The target is a phage tail tube protein.

Target sequence: MAIDHNGTPLINGILHSWASIQVAIQGVPLTGITSIEYEDKQEISNKYGAGRYPVGRGVGRITPTAKLTLYLDEVNLLQAKSKTGRLQDLGMFDVLVGYLHPTTGLITYDKVRNCHFSDNARKVKEGDTDIQVELELIPSHIEWGIKA

Starting minibinder sequence: SRLWKMLMEILQEKMIEFQDKSKEEERKIMEELYEEMIRLIEEEGKKEELSEEMKRLLENLKKRLKEKRSQ

Computed backbone of the complex, before any changes:
């Protein structure tokens, strides 16, 4: 079973949904992706009056976050594509994460929309080609569980 | 297993096609994805008996495709 850049490995013999991570920047697919993390959080708070229990609820902004992990070789290729050498100058892109449920056959995908790289990190060691670089993304929003 | 790897390769290839596609185009690509996975599993079942897990997956993929086409 392939467990590297294409999805979550089996854990203790239990079948889990496999994920496929797809990113294209300036129309060119990335091939050195090892993982993606993404979440959104909405500020939700209780509103109180004079009593001990809340009288209402406040709903605030949704803050999406994401982290993309790439092999260093892929980061170097992306850096070379940028005229400034800055990952932040590569523009916006979407991250698509497709899932196949191995029992139900349901195929879904999440879209992490309008991402920019927000940092420009480099860690280079001589002779090591397996270095993975974790890079922050700034998405506008996440479209969760889009059913095909 | 080798069959699961091949299924994941199909998923990966089709997800590339999703870039800059309309919602209607995405639906067609997903129908093709189900069709390709079904065909692959059926071809492997002609060579060797499928596992119970794969037989169940095949049945469910066919159900999903039928549901998709009725939308």

All structures and binding effects described here are computed predictions rather than measurements.

## Mutant 1: R56Q

R56Q leaves predicted binding essentially unchanged. On the binder's third helix, arginine and glutamine alike only graze target T103, so there is probably little to gain or lose. The starting design remains the parent, the best design so far.

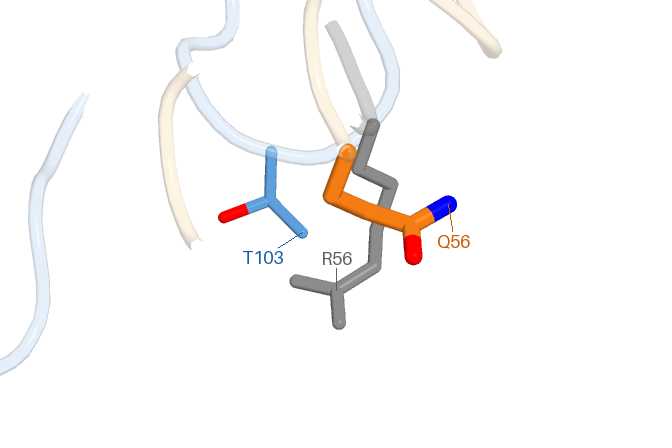
R56Q near target T103, with the old side chain gray, the new one orange and the target blue. The close-ups each come from a single predicted structure, whose polar contacts are dashed; a bond that most other predictions lack is treated as absent in the text.

## Mutant 2: L11A

The L11A mutant is predicted to bind more weakly and is discarded. Leucine reaches from helix 1 to S20 on a target strand, whereas alanine makes no steady contact. A lone methyl group appears too short to span the gap.

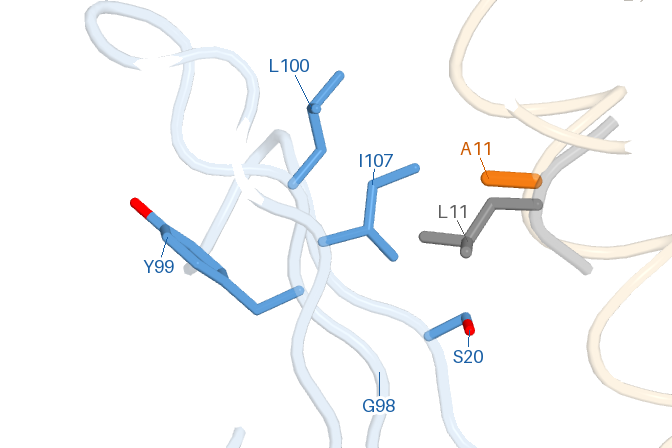
L11A with target S20, G98, Y99, L100 and I107.

## Mutant 3: L57M

With L57M, the binder is predicted to bind more tightly. This helix 3 position keeps its contact with target P102 and now also reaches G105. The longer, flexible methionine may follow this turn of the target better than branched leucine. The mutant becomes the parent.

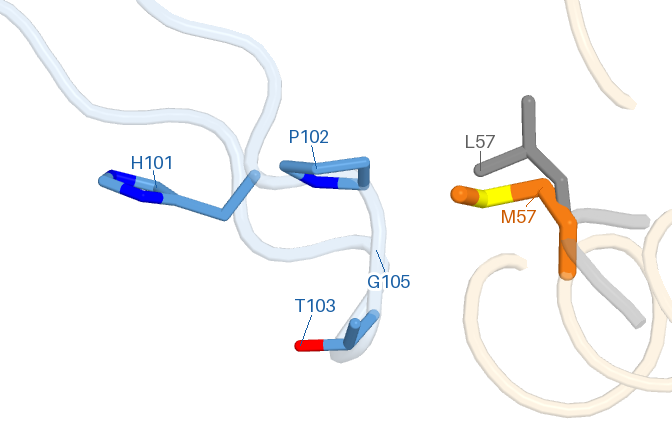
L57M beside target H101, P102, T103 and G105.

## Mutant 4: L11T

L11T is predicted to bind about as well as the parent and is not retained. Position 11 exchanges target S20 and Y99 for W18 and I107. Unlike alanine, threonine still finds packing partners, which may explain why it is tolerated.

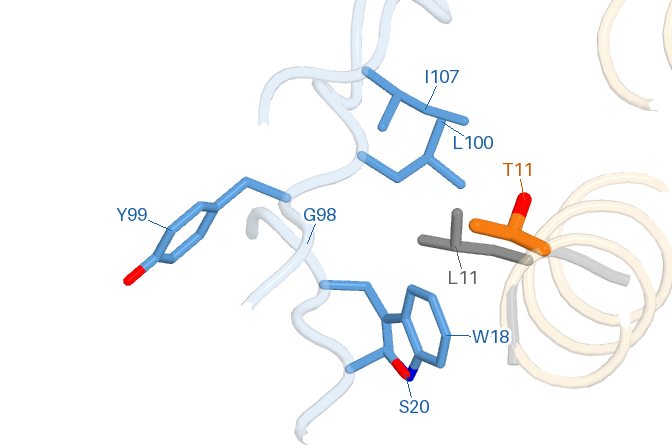
L11T among target W18, S20, Y99 and I107.

## Mutant 5: Y34M

Predicted binding weakens with Y34M, so tyrosine stays. From helix 2, it both rests against target I107 and hydrogen-bonds to that residue's backbone. Methionine, lacking the ring and hydroxyl, only brushes target I107 and A148. The binder also shifts, suggesting that tyrosine helps set its position.

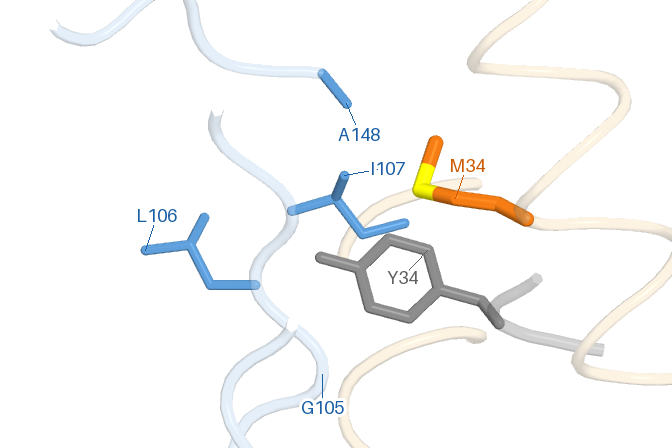
Y34M with target G105, L106, I107 and A148.

## Mutant 6: Q19M

Q19M makes no appreciable difference to predicted binding, and the parent stands. In the loop after helix 1, glutamine contacts target A24, while methionine also covers Q22, V23 and L96. Losses elsewhere, including binder M15 against target Y109 and binder M30 against target I107, may cancel the gain.

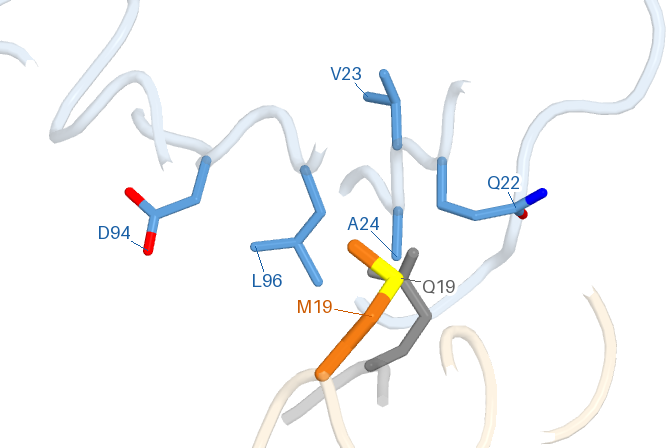
Q19M alongside target Q22, V23, A24 and L96.

## Mutant 7: Q12E and R64N

Together, Q12E and R64N give a binder predicted to bind more tightly. Position 12, on helix 1, remains at the fringe of target S20 and Q22. On helix 3, N64 preserves arginine's packing against target L106 and its hydrogen bond to the T104 backbone, and adds one to the G105 backbone. A short amide seems well suited to these backbone groups, although neither substitution is tested alone. Both enter the parent.

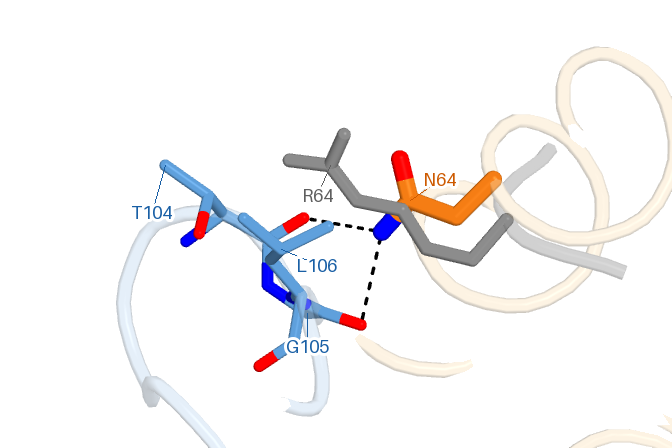
R64N beside target T104, G105 and L106.

## Mutant 8: F18L and L61R

The mutant combining F18L and L61R is predicted to bind far more weakly and is rejected. On helix 1, L18 still meets target Y109, but on helix 3, R61 loses leucine's contact with target G105. A charged group may be hard to accommodate there, though this pair alone cannot assign the loss.

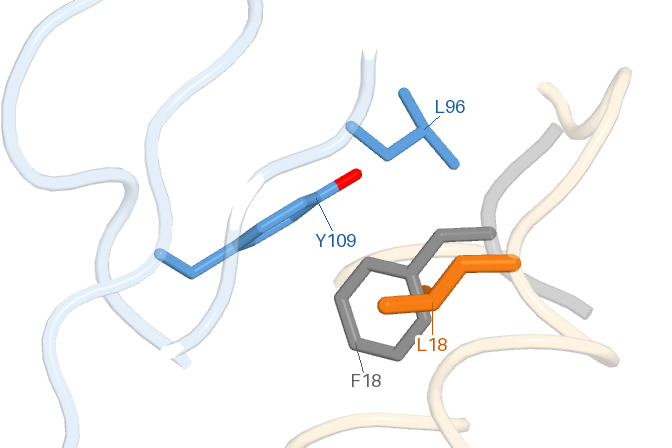
F18L with target L96 and Y109.

## Mutant 9: L7Y and L61A

Predicted binding falls sharply with L7Y and L61A, and neither is kept. In the parent, L7 on helix 1 lies against target L100, and L61 against target G105. The mutant cannot be placed reliably on the target, so its contacts are unknown. Crowding by tyrosine and a gap left by alanine are both possible.

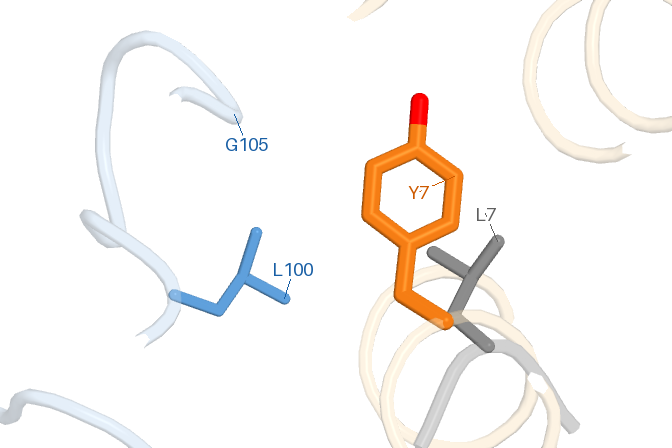
L7Y with target L100 and G105.

## Mutant 10: M37V

The binder carrying M37V is predicted to bind more weakly. Methionine extends from helix 2 to the hydrophobic target residues L100 and I107, while valine holds neither. Reach evidently matters as well as hydrophobicity, and valine is also a poorer helix former. M37 stays.

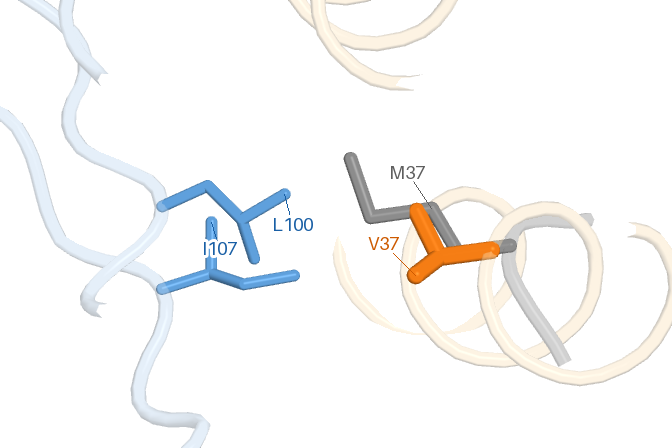
M37V near target L100 and I107.

## Mutant 11: L7A

L7A weakens predicted binding and is set aside. Trimming leucine removes its contact with target L100, and binder W4 loses a hydrogen bond to the target S17 backbone. As with M37V, the result suggests that nonpolar packing around target L100 is valuable.

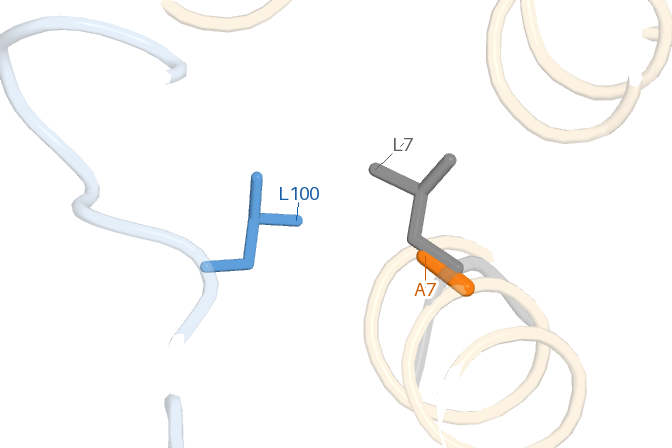
L7A beside target L100.

## Mutant 12: F18L and Q19M

When F18L accompanies Q19M, the binder is predicted to bind far more weakly. Local contacts do not explain this: L18 retains target Y109, and M19 packs against target Q22, V23, A24 and L96. The whole binder shifts, however, separating its L7 from target L100 and its M8 from target A19. Q19M was neutral in an earlier parent, but this pair is discarded.

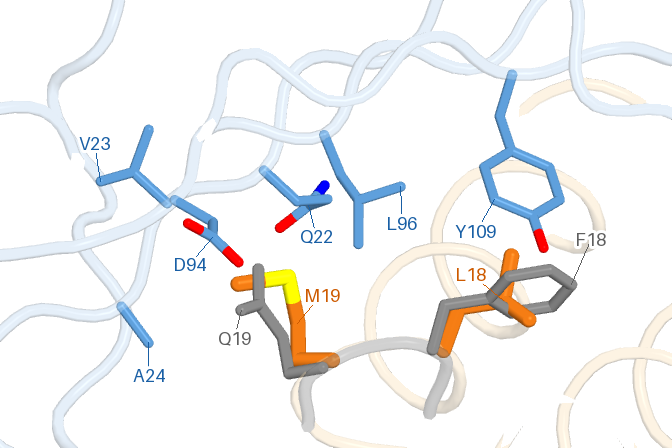
Q19M and F18L with target Q22, V23, A24, L96 and Y109.

## Mutant 13: F18E and R27Y

F18E with R27Y causes a large drop in predicted binding, leaving the parent in place. E18 keeps the contact with target Y109, adds a hydrogen bond to it and forms a salt bridge with target K111. On helix 2, Y27 loses arginine's packing and backbone hydrogen bond with target A148. That loss, or the cost of stripping water from glutamate, may outweigh the new bonds.

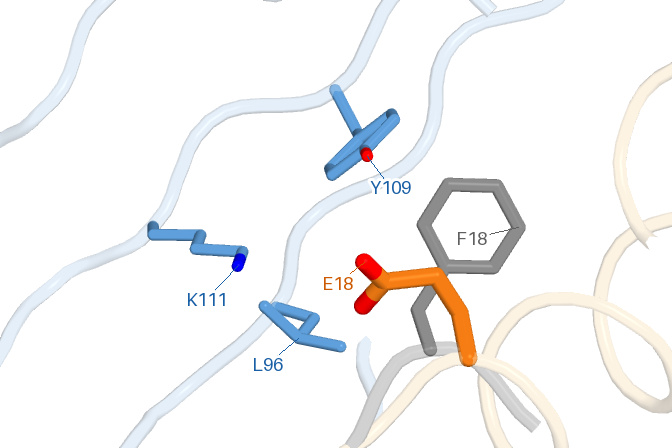
F18E near target L96, Y109 and K111.

## Mutant 14: I16E and L33F

The I16E and L33F mutant is predicted to bind much more weakly and is dropped. Position 16 on helix 1 still touches target Q22, and position 33 on helix 2 still touches target I107, so direct contacts offer little explanation. Added charge or bulk may disturb the neighbors, since binder L7 and M15 lose target L100 and L96, respectively.

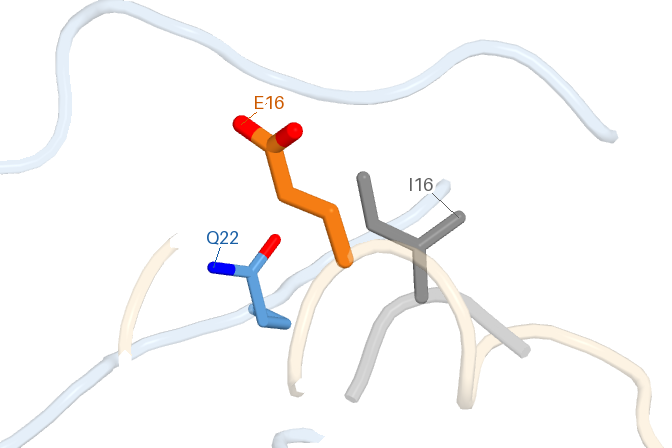
I16E beside target Q22.

## Mutant 15: E12A and E26A

With E12A and E26A, predicted binding is far weaker, and no dependable bound arrangement emerges. The parent's E12 only skims the target, whereas its E26, on helix 2, hydrogen-bonds to target Y109 and forms a salt bridge with K111. Losing these bonds is a plausible cause, but the substitutions are not separated. Both glutamates stay.

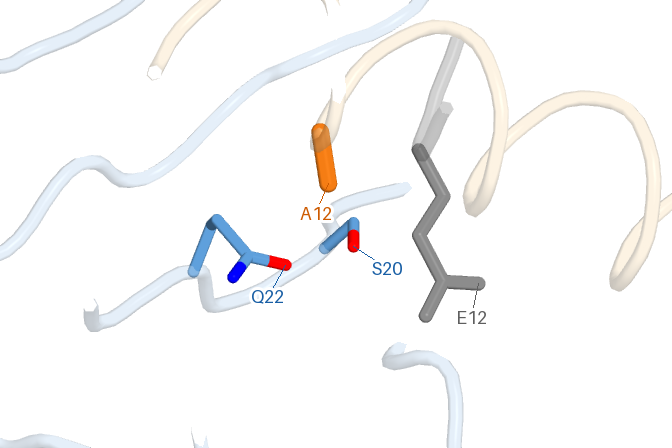
E12A near target S20 and Q22.

## Mutant 16: F18L

On its own, F18L yields a binder predicted to bind more tightly, which becomes the parent. Leucine keeps target Y109 and adds L96, perhaps fitting these strand residues better than a flat ring does.

Mutants 8 and 12 contain this substitution in the same background. Their losses therefore follow from adding L61R or Q19M alongside L18, showing how a partner can conceal a favorable change.

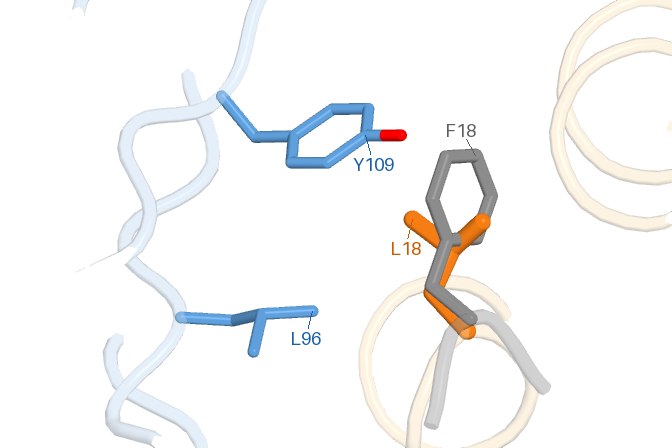
F18L beside target L96 and Y109.

## Mutant 17: E26I and M57K

The pair E26I and M57K is predicted to make the binder bind far more weakly, and neither is carried forward. I26 touches target I146 but cannot reproduce glutamate's bonds to Y109 and K111. K57 gives up methionine's packing against target L100, P102 and G105, and the binder moves. Either mismatch could contribute: a nonpolar group at a polar site, or a charge at a nonpolar one.

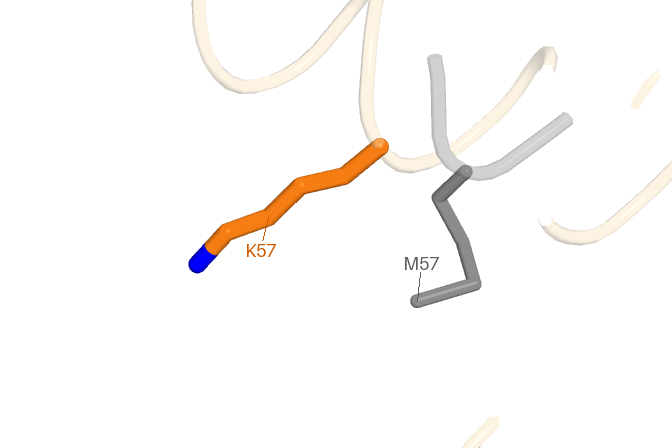
M57K, with the old binder superimposed on the new pose and no target residue near enough to draw.

## Mutant 18: L11M

L11M is predicted to bind about as tightly as the parent, so leucine stays. Methionine retains target Y99 while trading A19 and S20 for L100 and I107. Taken with the alanine and threonine results, this suggests that position 11 needs to reach the target but can do so in several ways.

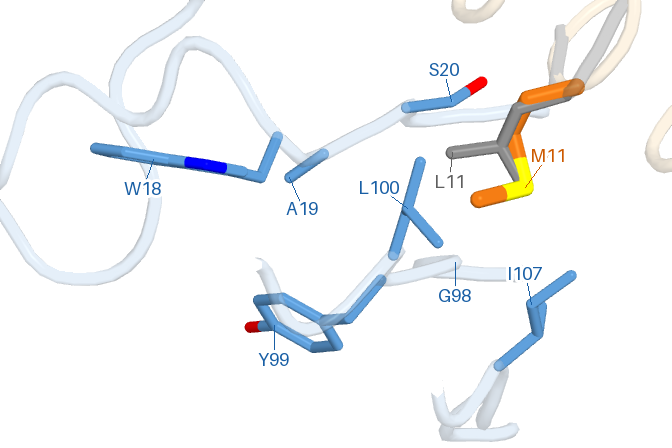
L11M among target A19, S20, Y99, L100 and I107.

## The resulting design

The best design carries Q12E, F18L, L57M and R64N. It is predicted to bind far more tightly than the starting design, with a confidently modelled interface.

Final sequence: SRLWKMLMEILEEKMIELQDKSKEEERKIMEELYEEMIRLIEEEGKKEELSEEMKRMLENLKKNLKEKRSQ

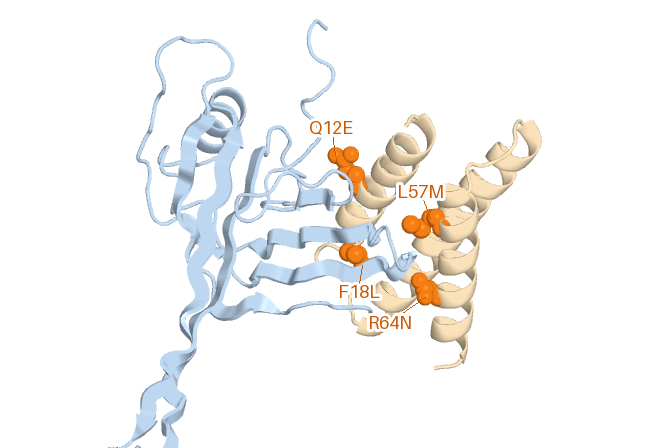
The final complex, with the target pale blue, the binder pale orange and the substituted side chains as orange spheres.

The predictions favor nonpolar side chains long enough to cover the target from L100 to I107, supplied by binder L7, M37 and M57, with L61 against target G105. On the target's strands, they prefer leucine at binder position 18 against L96 and Y109, while binder position 11 accepts leucine, methionine or threonine.

Around this packing, the favored design places polar groups. Binder Y34 hydrogen-bonds to the target I107 backbone, binder N64 to the T104 and G105 backbone, and binder R27 to the A148 backbone, while binder E26 pairs with target Y109 and K111. Of these, only Y34 is tested alone.

The predictions argue against alanine at binder positions 7 and 11, valine at 37, methionine at 34 and, alongside L18, arginine at 61 or methionine at 19. They favor an added contact only when the rest of the interface stays seated.